Mutating a nanobody against a LAGLIDADG homing endonuclease domain

An aspartate on one strand of the target lay at the heart of this site, ringed by backbone hydrogen bonds from the first and second binding loops (CDR1 and CDR2) of a nanobody. The third loop, CDR3, rested on nearby hydrophobic side chains and an acidic stretch. The target was a LAGLIDADG homing endonuclease domain-containing protein from Bacillales. All structures and outcomes here were computed, and none was measured in an experiment.

Target sequence: MKSLAECFKDLGFISDIPRYREGEKHYFYRVFVKDLSENTSLIVEGYRKMGYSTYRFSFYKATFVDKGRKINEKVYLENASPFQVLQRVRSFINYIERSS

Starting nanobody: QVQLQESGGGLVQAGGSLRLSCTVSGRTYGINIRGWFRQAAGKGREFVAAMSWNGGSTYHTDSVKGRFTISKDSAKNTMYLQMNSLKPEDTAVYYCAHRSSFGAFTGEHLYPNWGQGTQVTVSS

Co-folded model of the target and the binder:
Amino acid sequence: MKSLAECFKDLGFISDIPRYREGEKHYFYRVFVKDLSENTSLIVEGYRKMGYSTYRFSFYKATFVDKGRKINEKVYLENASPFQVLQRVRSFINYIERSS
Amino acid sequence: QVQLQESGGGLVQAGGSLRLSCTVSGRTYGINIRGWFRQAAGKGREFVAAMSWNGGSTYHTDSVKGRFTISKDSAKNTMYLQMNSLKPEDTAVYYCAHRSSFGAFTGEHLYPNWGQGTQVTVSS
Repeated sequence: MKSLAECFKDLGFISDIPRYREGEKHYFYRVFVKDLSENTSLIVEGYRKMGYSTYRFSFYKATFVDKGRKINEKVYLENASPFQVLQRVRSFINYIERSS
Repeated sequence: QVQLQESGGGLVQAGGSLRLSCTVSGRTYGINIRGWFRQAAGKGREFVAAMSWNGGSTYHTDSVKGRFTISKDSAKNTMYLQMNSLKPEDTAVYYCAHRSSFGAFTGEHLYPNWGQGTQVTVSS
């Protein structure tokens, strides 16, 4: 069974986990990003508080301008399970590839 | 402040191999994305490959996929670009870049930190 990260990698996403300063942050954060252009990306963000077993994900498109500020945000899914977000992203990728 | 130093460029025959290195100094917090870009004479800088330092994910532009491999040595804080099956069209100055925020990986304008570049020349 493929991990969630492997599934998103197969769809062309790259991911990272932020490095926190000592004493910073009380939750785990995951993010997966697939570029549509030099300034516009599909983003999947997930949060899991310490002591909790599951991530909750959102899926959106955003344009990144100078200093990494997001504009033109279009949200497709919020507060979703790993399975829900993966299915939604797969459907979206199929749509944009068919419409290209 | 983050500083980057490339090395490993040089002259190589077509079909040959080179390994580029990029060592990062300075403190990094947050997202740690490192990328390779290249600029051929008279052209704009183009994306080659990127990796997420903490997440281990990598991505390569289509023209280098299968020939170039991005990797790291965490202890040395060094990123590598292994370039195999080199072609004359790979000739360029290669730059490494770093940023601490997510965004479009191929968007050079989103990388605030750059190395000085290292020349790669592939002769036919």

Numbering runs sequentially along each chain, not by an antibody scheme, which makes that aspartate the target's D16. Every mutation was made in the nanobody and compared with the working design, the best one up to that point.

The first trial, L110Q, replaced a CDR3 leucine that lay against target F64. The binder bearing it was predicted to far outperform the starting design and became the working design. Glutamine kept the contact with F64 and added hydrogen bonds to the target backbone at F64 and G68, which a leucine side chain cannot make. Binder H109 also shifted to pair with the backbone of target K67, and binder P112 settled against that lysine. A polar tip probably suited this exposed stretch of backbone.

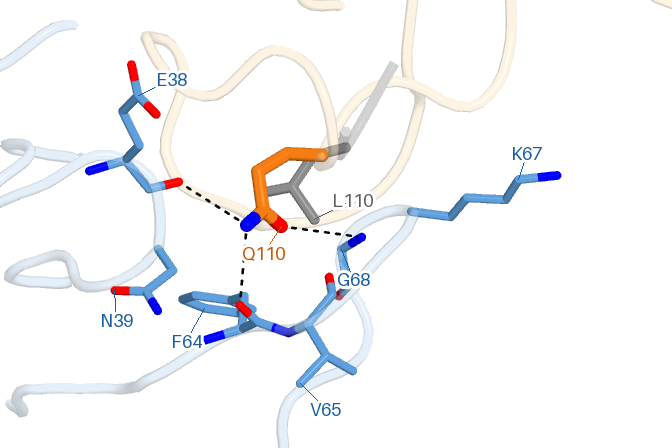
L110Q near target F64, K67 and G68, with the old side chain gray, the new one orange and target residues blue. Each close-up shows one of several predicted models, with close polar atoms joined by dashes; the description keeps to bonds found in a majority of the models.

G107K put a lysine in CDR3 where glycine had only grazed target D35 and E38. With this mutation, predicted affinity slipped. The lysine leaned on E38 without forming a salt bridge, and neighbouring contacts were reshuffled. Opposite charge was apparently too little to repay the disturbance to the loop.

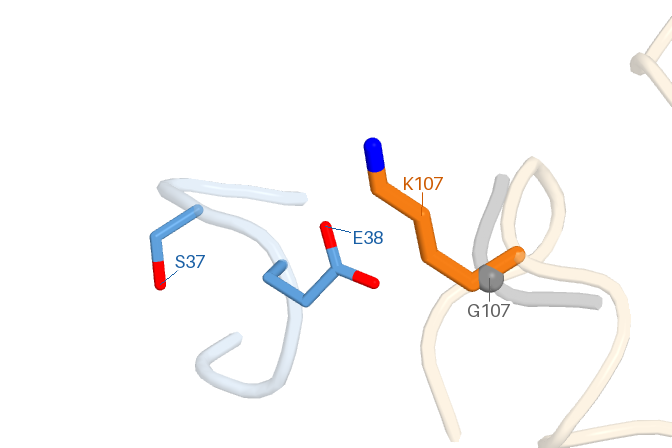
G107K beside target S37 and E38.

G107D tried an acid at the same glycine. The outcome for modelled engagement of the target was a large loss, and no reliable pose emerged. Repulsion from target D35 and E38 may have compounded the cost of giving up glycine.

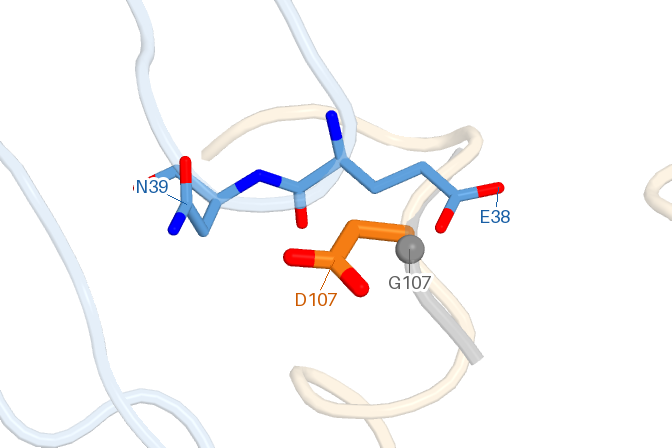
G107D overlaid on the earlier pose, near target E38 and N39.

A104K lengthened a CDR3 alanine that nestled against target E38 and N39. Predicted affinity afterwards was sharply reduced, and the binder could not be placed with confidence. The space was probably too tight for lysine, despite the acid nearby.

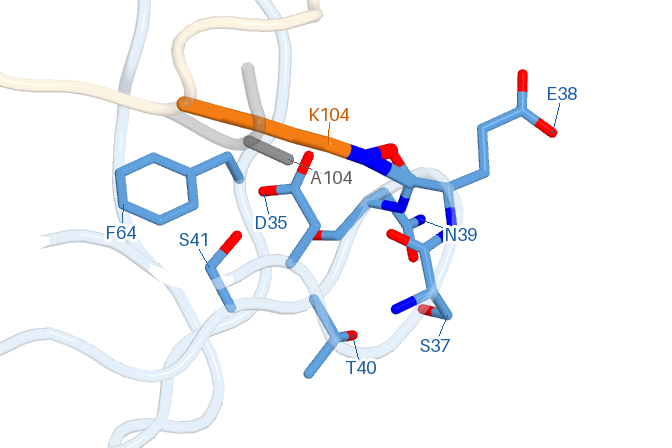
A104K among target D35, E38, N39 and S41.

S57P altered a CDR2 serine that touched target I14 and hydrogen bonded to the backbone of target S15. This was probably a much worse binder, by the prediction, and its pose was uncertain. Proline lacks the hydroxyl and constrains the backbone, and either could have undone the contact.

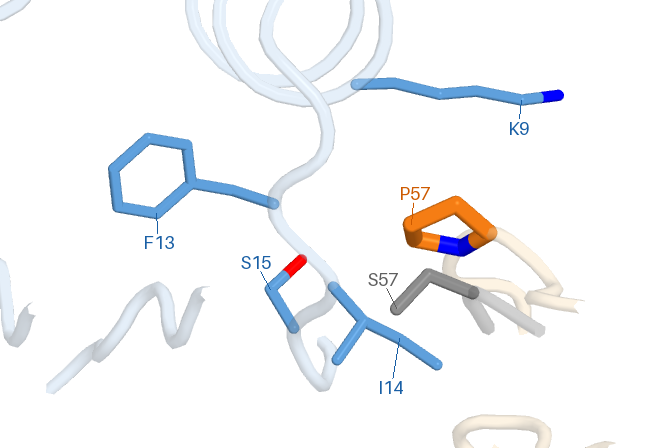
S57P near target K9, I14 and S15.

G30V added a branched side chain in CDR1, where glycine paired backbone to backbone with target R19. So edited, the binder was expected to bind far less strongly, with no dependable pose. The pairing may require a close approach or a backbone shape that valine cannot manage.

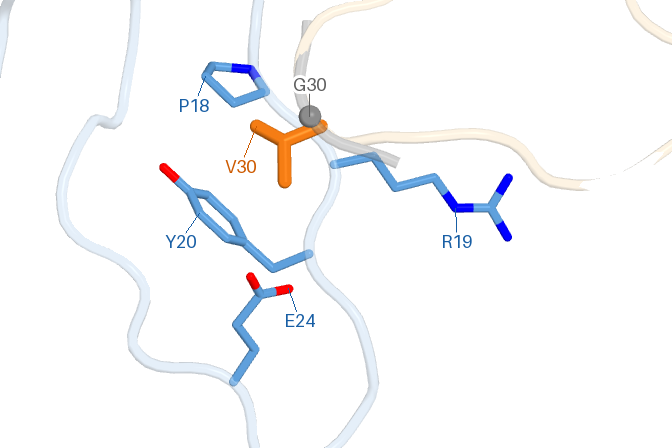
G30V overlaid on the earlier pose, beside target P18, R19 and Y20.

P112L exchanged the CDR3 proline resting on target K67. The binder bearing leucine underperformed the working design in the prediction. It still touched K67, so the contacts did not explain the drop, though proline may have helped hold the loop in shape.

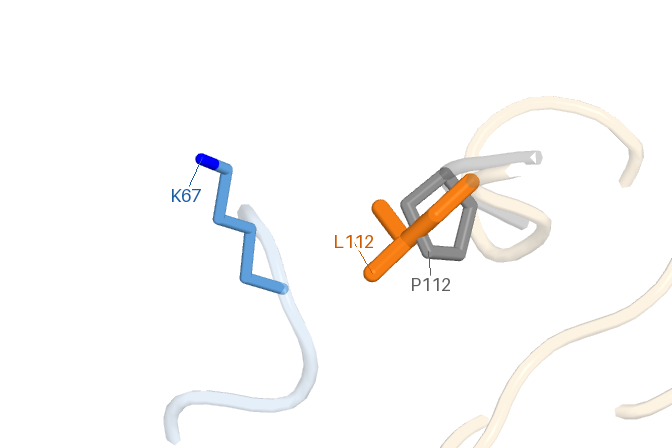
P112L beside target K67.

S52N enlarged a CDR2 serine that sat against target I14 and D16 and hydrogen bonded to the backbone of target S15. Here, computed affinity fell steeply, and no convincing complex formed. Asparagine can also donate hydrogen bonds, so its extra bulk was the likelier problem.

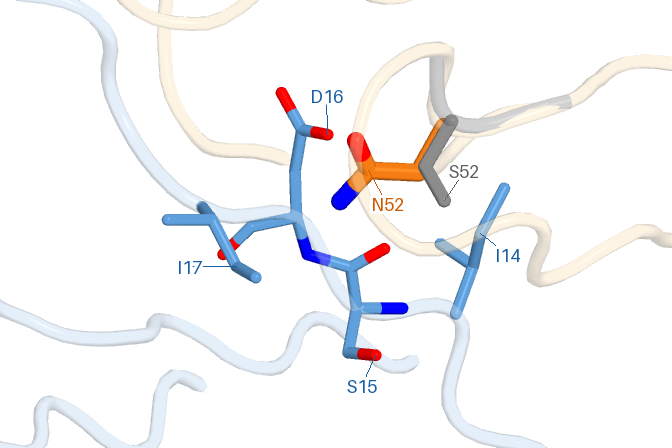
S52N overlaid on the earlier pose, along target I14 to I17.

F105Y added a hydroxyl to the CDR3 ring lying on target I14, V33, K34 and D35. The predicted outcome was essentially no change, and the mutation was not kept. Tyrosine preserved those contacts and the backbone hydrogen bond to D35, but its hydroxyl found no partner. The ring seemed to do the work.

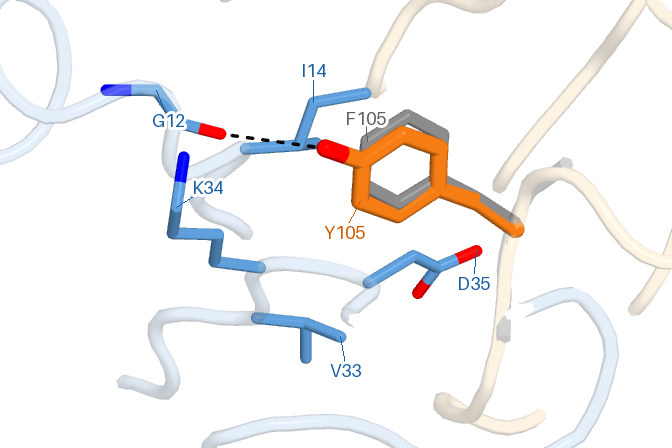
F105Y against target I14, V33, K34 and D35.

N54D+P112E introduced acids in CDR2 and CDR3. The asparagine had lain on target I17 and hydrogen bonded to its backbone, while its own backbone bonded to target D16. The proline had touched target K67. Modelled affinity after the pair was greatly reduced. Binder D54 formed a salt bridge with target R19 but lost the asparagine's hydrogen bonds and sat close to the like charge of D16. Binder E112 made no lasting contact. Either mutation could have been responsible.

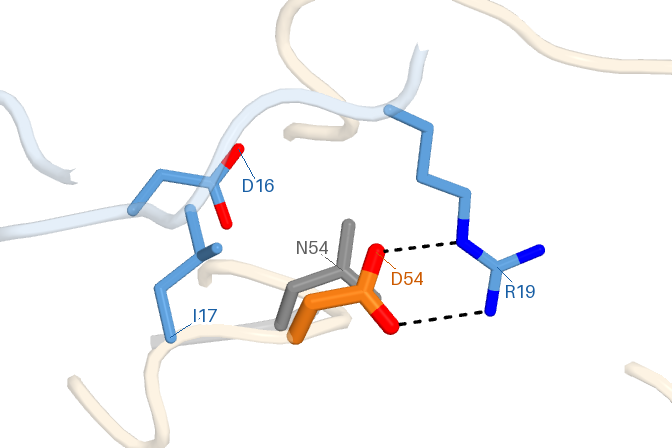
N54D near target D16, I17 and R19.

S52N+G107R changed both the serine beside target S15 and the glycine near target D35 and E38. The prediction was of a much worse binder, without a trustworthy pose. S52N had done as much alone, so little could be learned about the arginine.

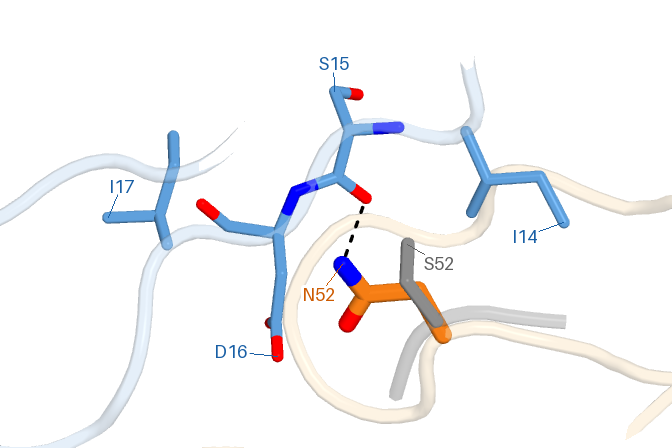
S52N along target I14 to I17.

S57R placed a long, charged side chain where serine had met target I14 and S15. This binder was expected to hold the target much less strongly, and its placement was unresolved. Arginine probably could not reproduce the short hydroxyl's bond to the strand, and target K9 nearby may have repelled it.

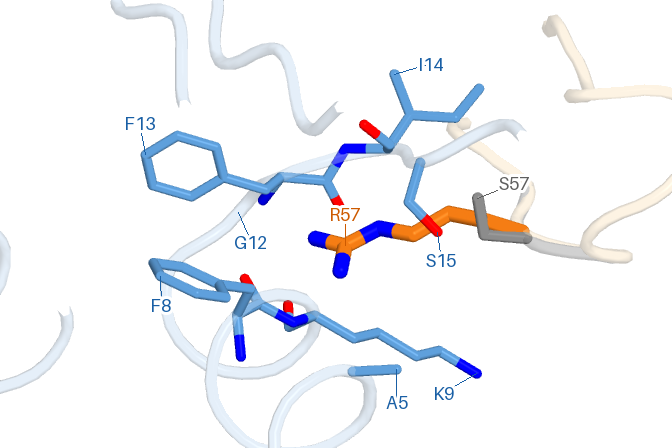
S57R overlaid on the earlier pose, near target K9, I14 and S15.

N54G removed the CDR2 side chain that engaged target I17. The binder bearing it was predicted to underperform the working design. Glycine retained the backbone hydrogen bond to target D16 but lost both the packing and the bond at I17, suggesting that the asparagine side chain contributed in its own right.

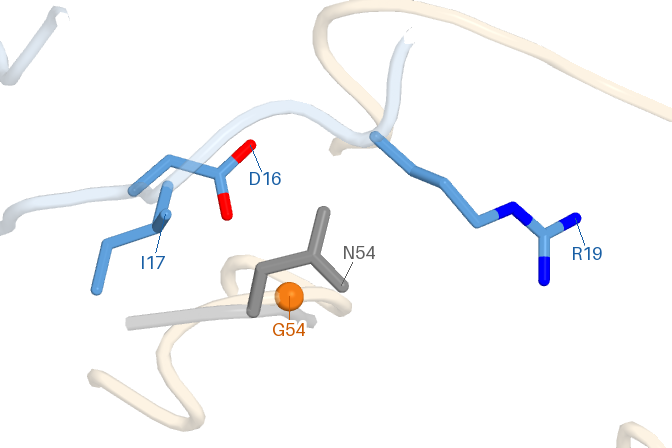
N54G near target D16, I17 and R19.

Y29E replaced the binder's CDR1 tyrosine, which lay across target R19, Y20 and R21. With glutamate there, predicted affinity was about preserved, and the working design stayed as it was. A salt bridge with R21 took the place of the ring's packing, apparently an even trade.

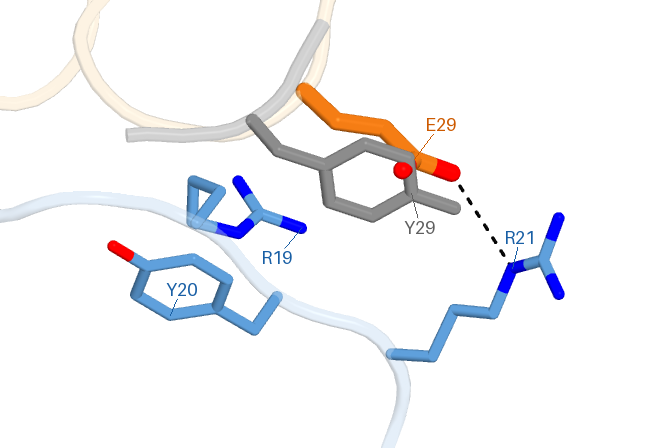
Y29E beside target R19, Y20 and R21.

G30A+G107L gave side chains to the glycine paired with target R19 and the glycine near target D35 and E38. The computed outcome was a large loss, with no well-defined pose. Both positions had already responded poorly to other side chains, so the blame could not be assigned.

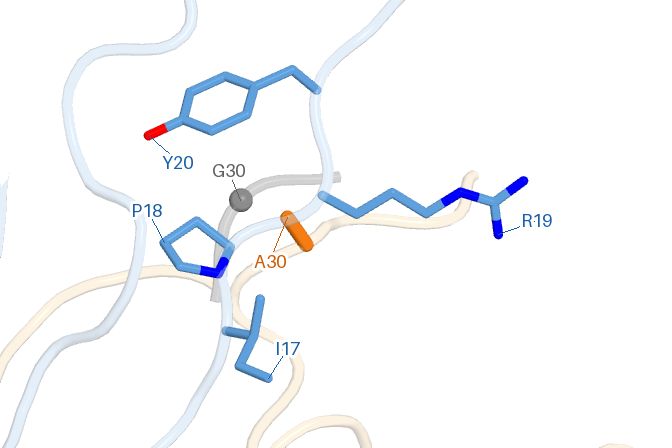
G30A overlaid on the earlier pose, along target I17 to Y20.

S57V put a small hydrophobic residue in place of the serine bonded to target S15. Predicted affinity was greatly reduced, and the pose was again doubtful. Proline, arginine and valine differ widely but all lack the hydroxyl, which pointed to its hydrogen bond as the missing feature.

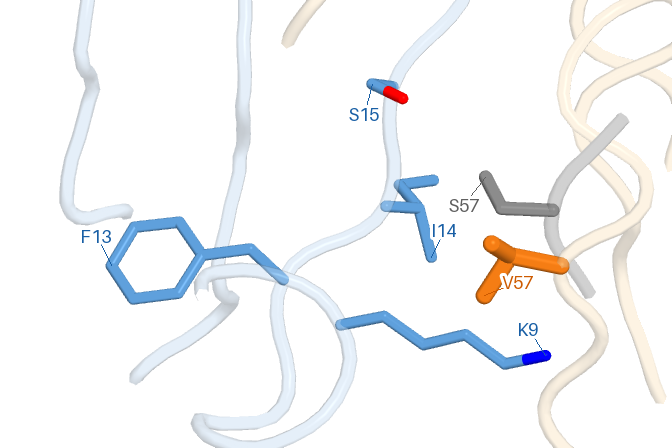
S57V near target K9, I14 and S15.

N54F+G103L added bulk at the asparagine on target I17 and at a CDR3 glycine that skimmed target V33, D35, S41, F64 and G68. The result was predicted to be a much worse binder, with no settled pose. Lost hydrogen bonding in CDR2, crowding in CDR3, or both could account for it.

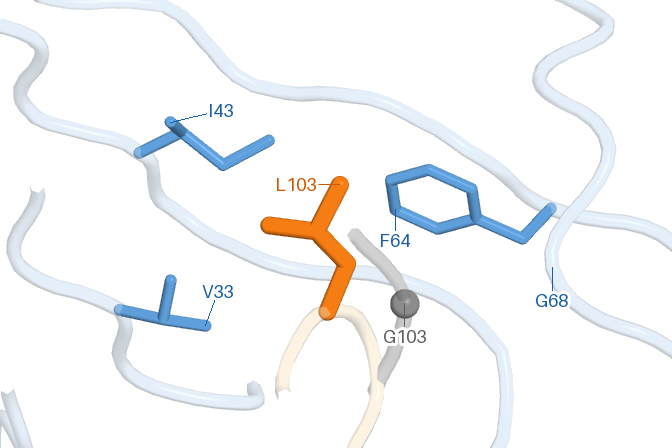
G103L among target V33, I43, F64 and G68.

Y29F+F102I took the hydroxyl off the CDR1 ring on target R19, Y20 and R21, and shrank a CDR3 phenylalanine that touched target V31, E45 and F64. So edited, the binder was expected to bind much more strongly, and it became the working design. Binder F29 kept the tyrosine's contacts, while binder I102 stayed on V31 and F64 and left E45. Binder I31 and I33 gained packing on target I17 and I14, respectively, although binder H109 and Q110 gave up some contacts. A smaller residue in the hydrophobic patch may have let the loops seat better, but neither mutation was tested alone.

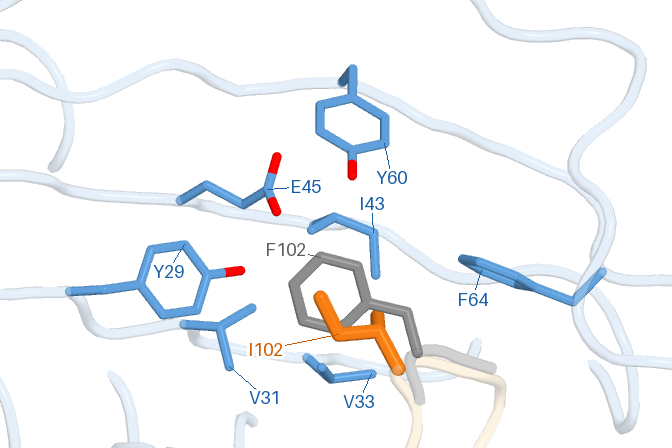
F102I near target V31, I43, E45 and F64.

S52G deleted the CDR2 side chain that touched target D16 and bonded to the backbone of target S15. The binder bearing it outperformed the working design in the prediction, and the mutation was kept. Glycine itself only brushed the strand, but binder W53 gained a backbone hydrogen bond to D16, binder S57 bonded to the S15 side chain, and binder I31 moved from target I17 to V31. Together with the loss from asparagine, this suggested that less bulk here let CDR2 fit more closely.

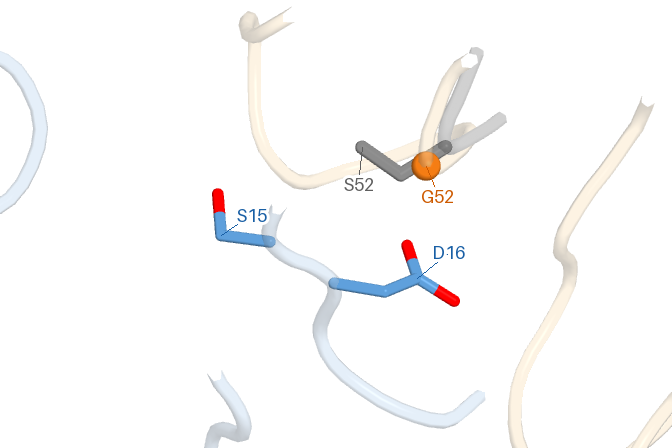
S52G beside target S15 and D16.

The best design overall carried Y29F+S52G+F102I+L110Q. It was predicted to bind far better than the starting nanobody, with a confidently modelled interface.

Final nanobody: QVQLQESGGGLVQAGGSLRLSCTVSGRTFGINIRGWFRQAAGKGREFVAAMGWNGGSTYHTDSVKGRFTISKDSAKNTMYLQMNSLKPEDTAVYYCAHRSSIGAFTGEHQYPNWGQGTQVTVSS

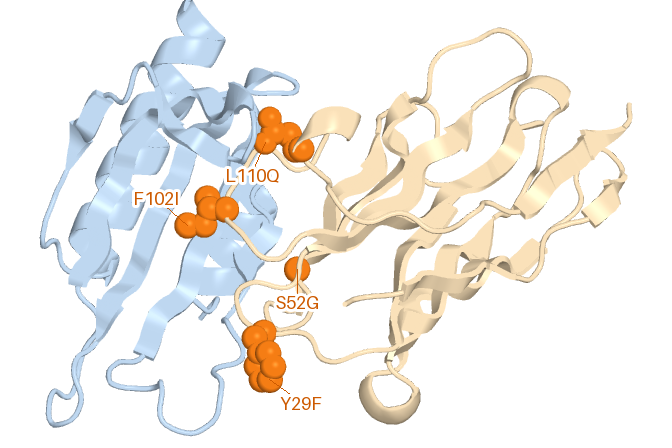
The final complex, with the target pale blue, the binder pale orange and side chains that differ from the start as orange spheres.

Against this target, the predictions favored a close fit along the stretch from I14 to R19, with the binder's backbone surrounding target D16. On the binder, that meant glycine at 30 and 52, asparagine at 54 for target I17, and serine at 57 for target S15. Hydrophobic contact came from binder I31 and I33, isoleucine at 102 on target V31, I43 and F64, and an aromatic ring at 105 on target I14 and V33. Binder T106 hydrogen bonded to target D35, and glutamine at 110 reached the backbone of target F64. Binder position 29 accepted a ring or a glutamate against target R21.

The predictions disfavored larger side chains at binder positions 30, 52, 104 and 107, replacing S57 or P112, and removing the amide of N54. Charges added opposite target charges brought no predicted gain, and acids near target D16 or E38 appeared only in much poorer designs.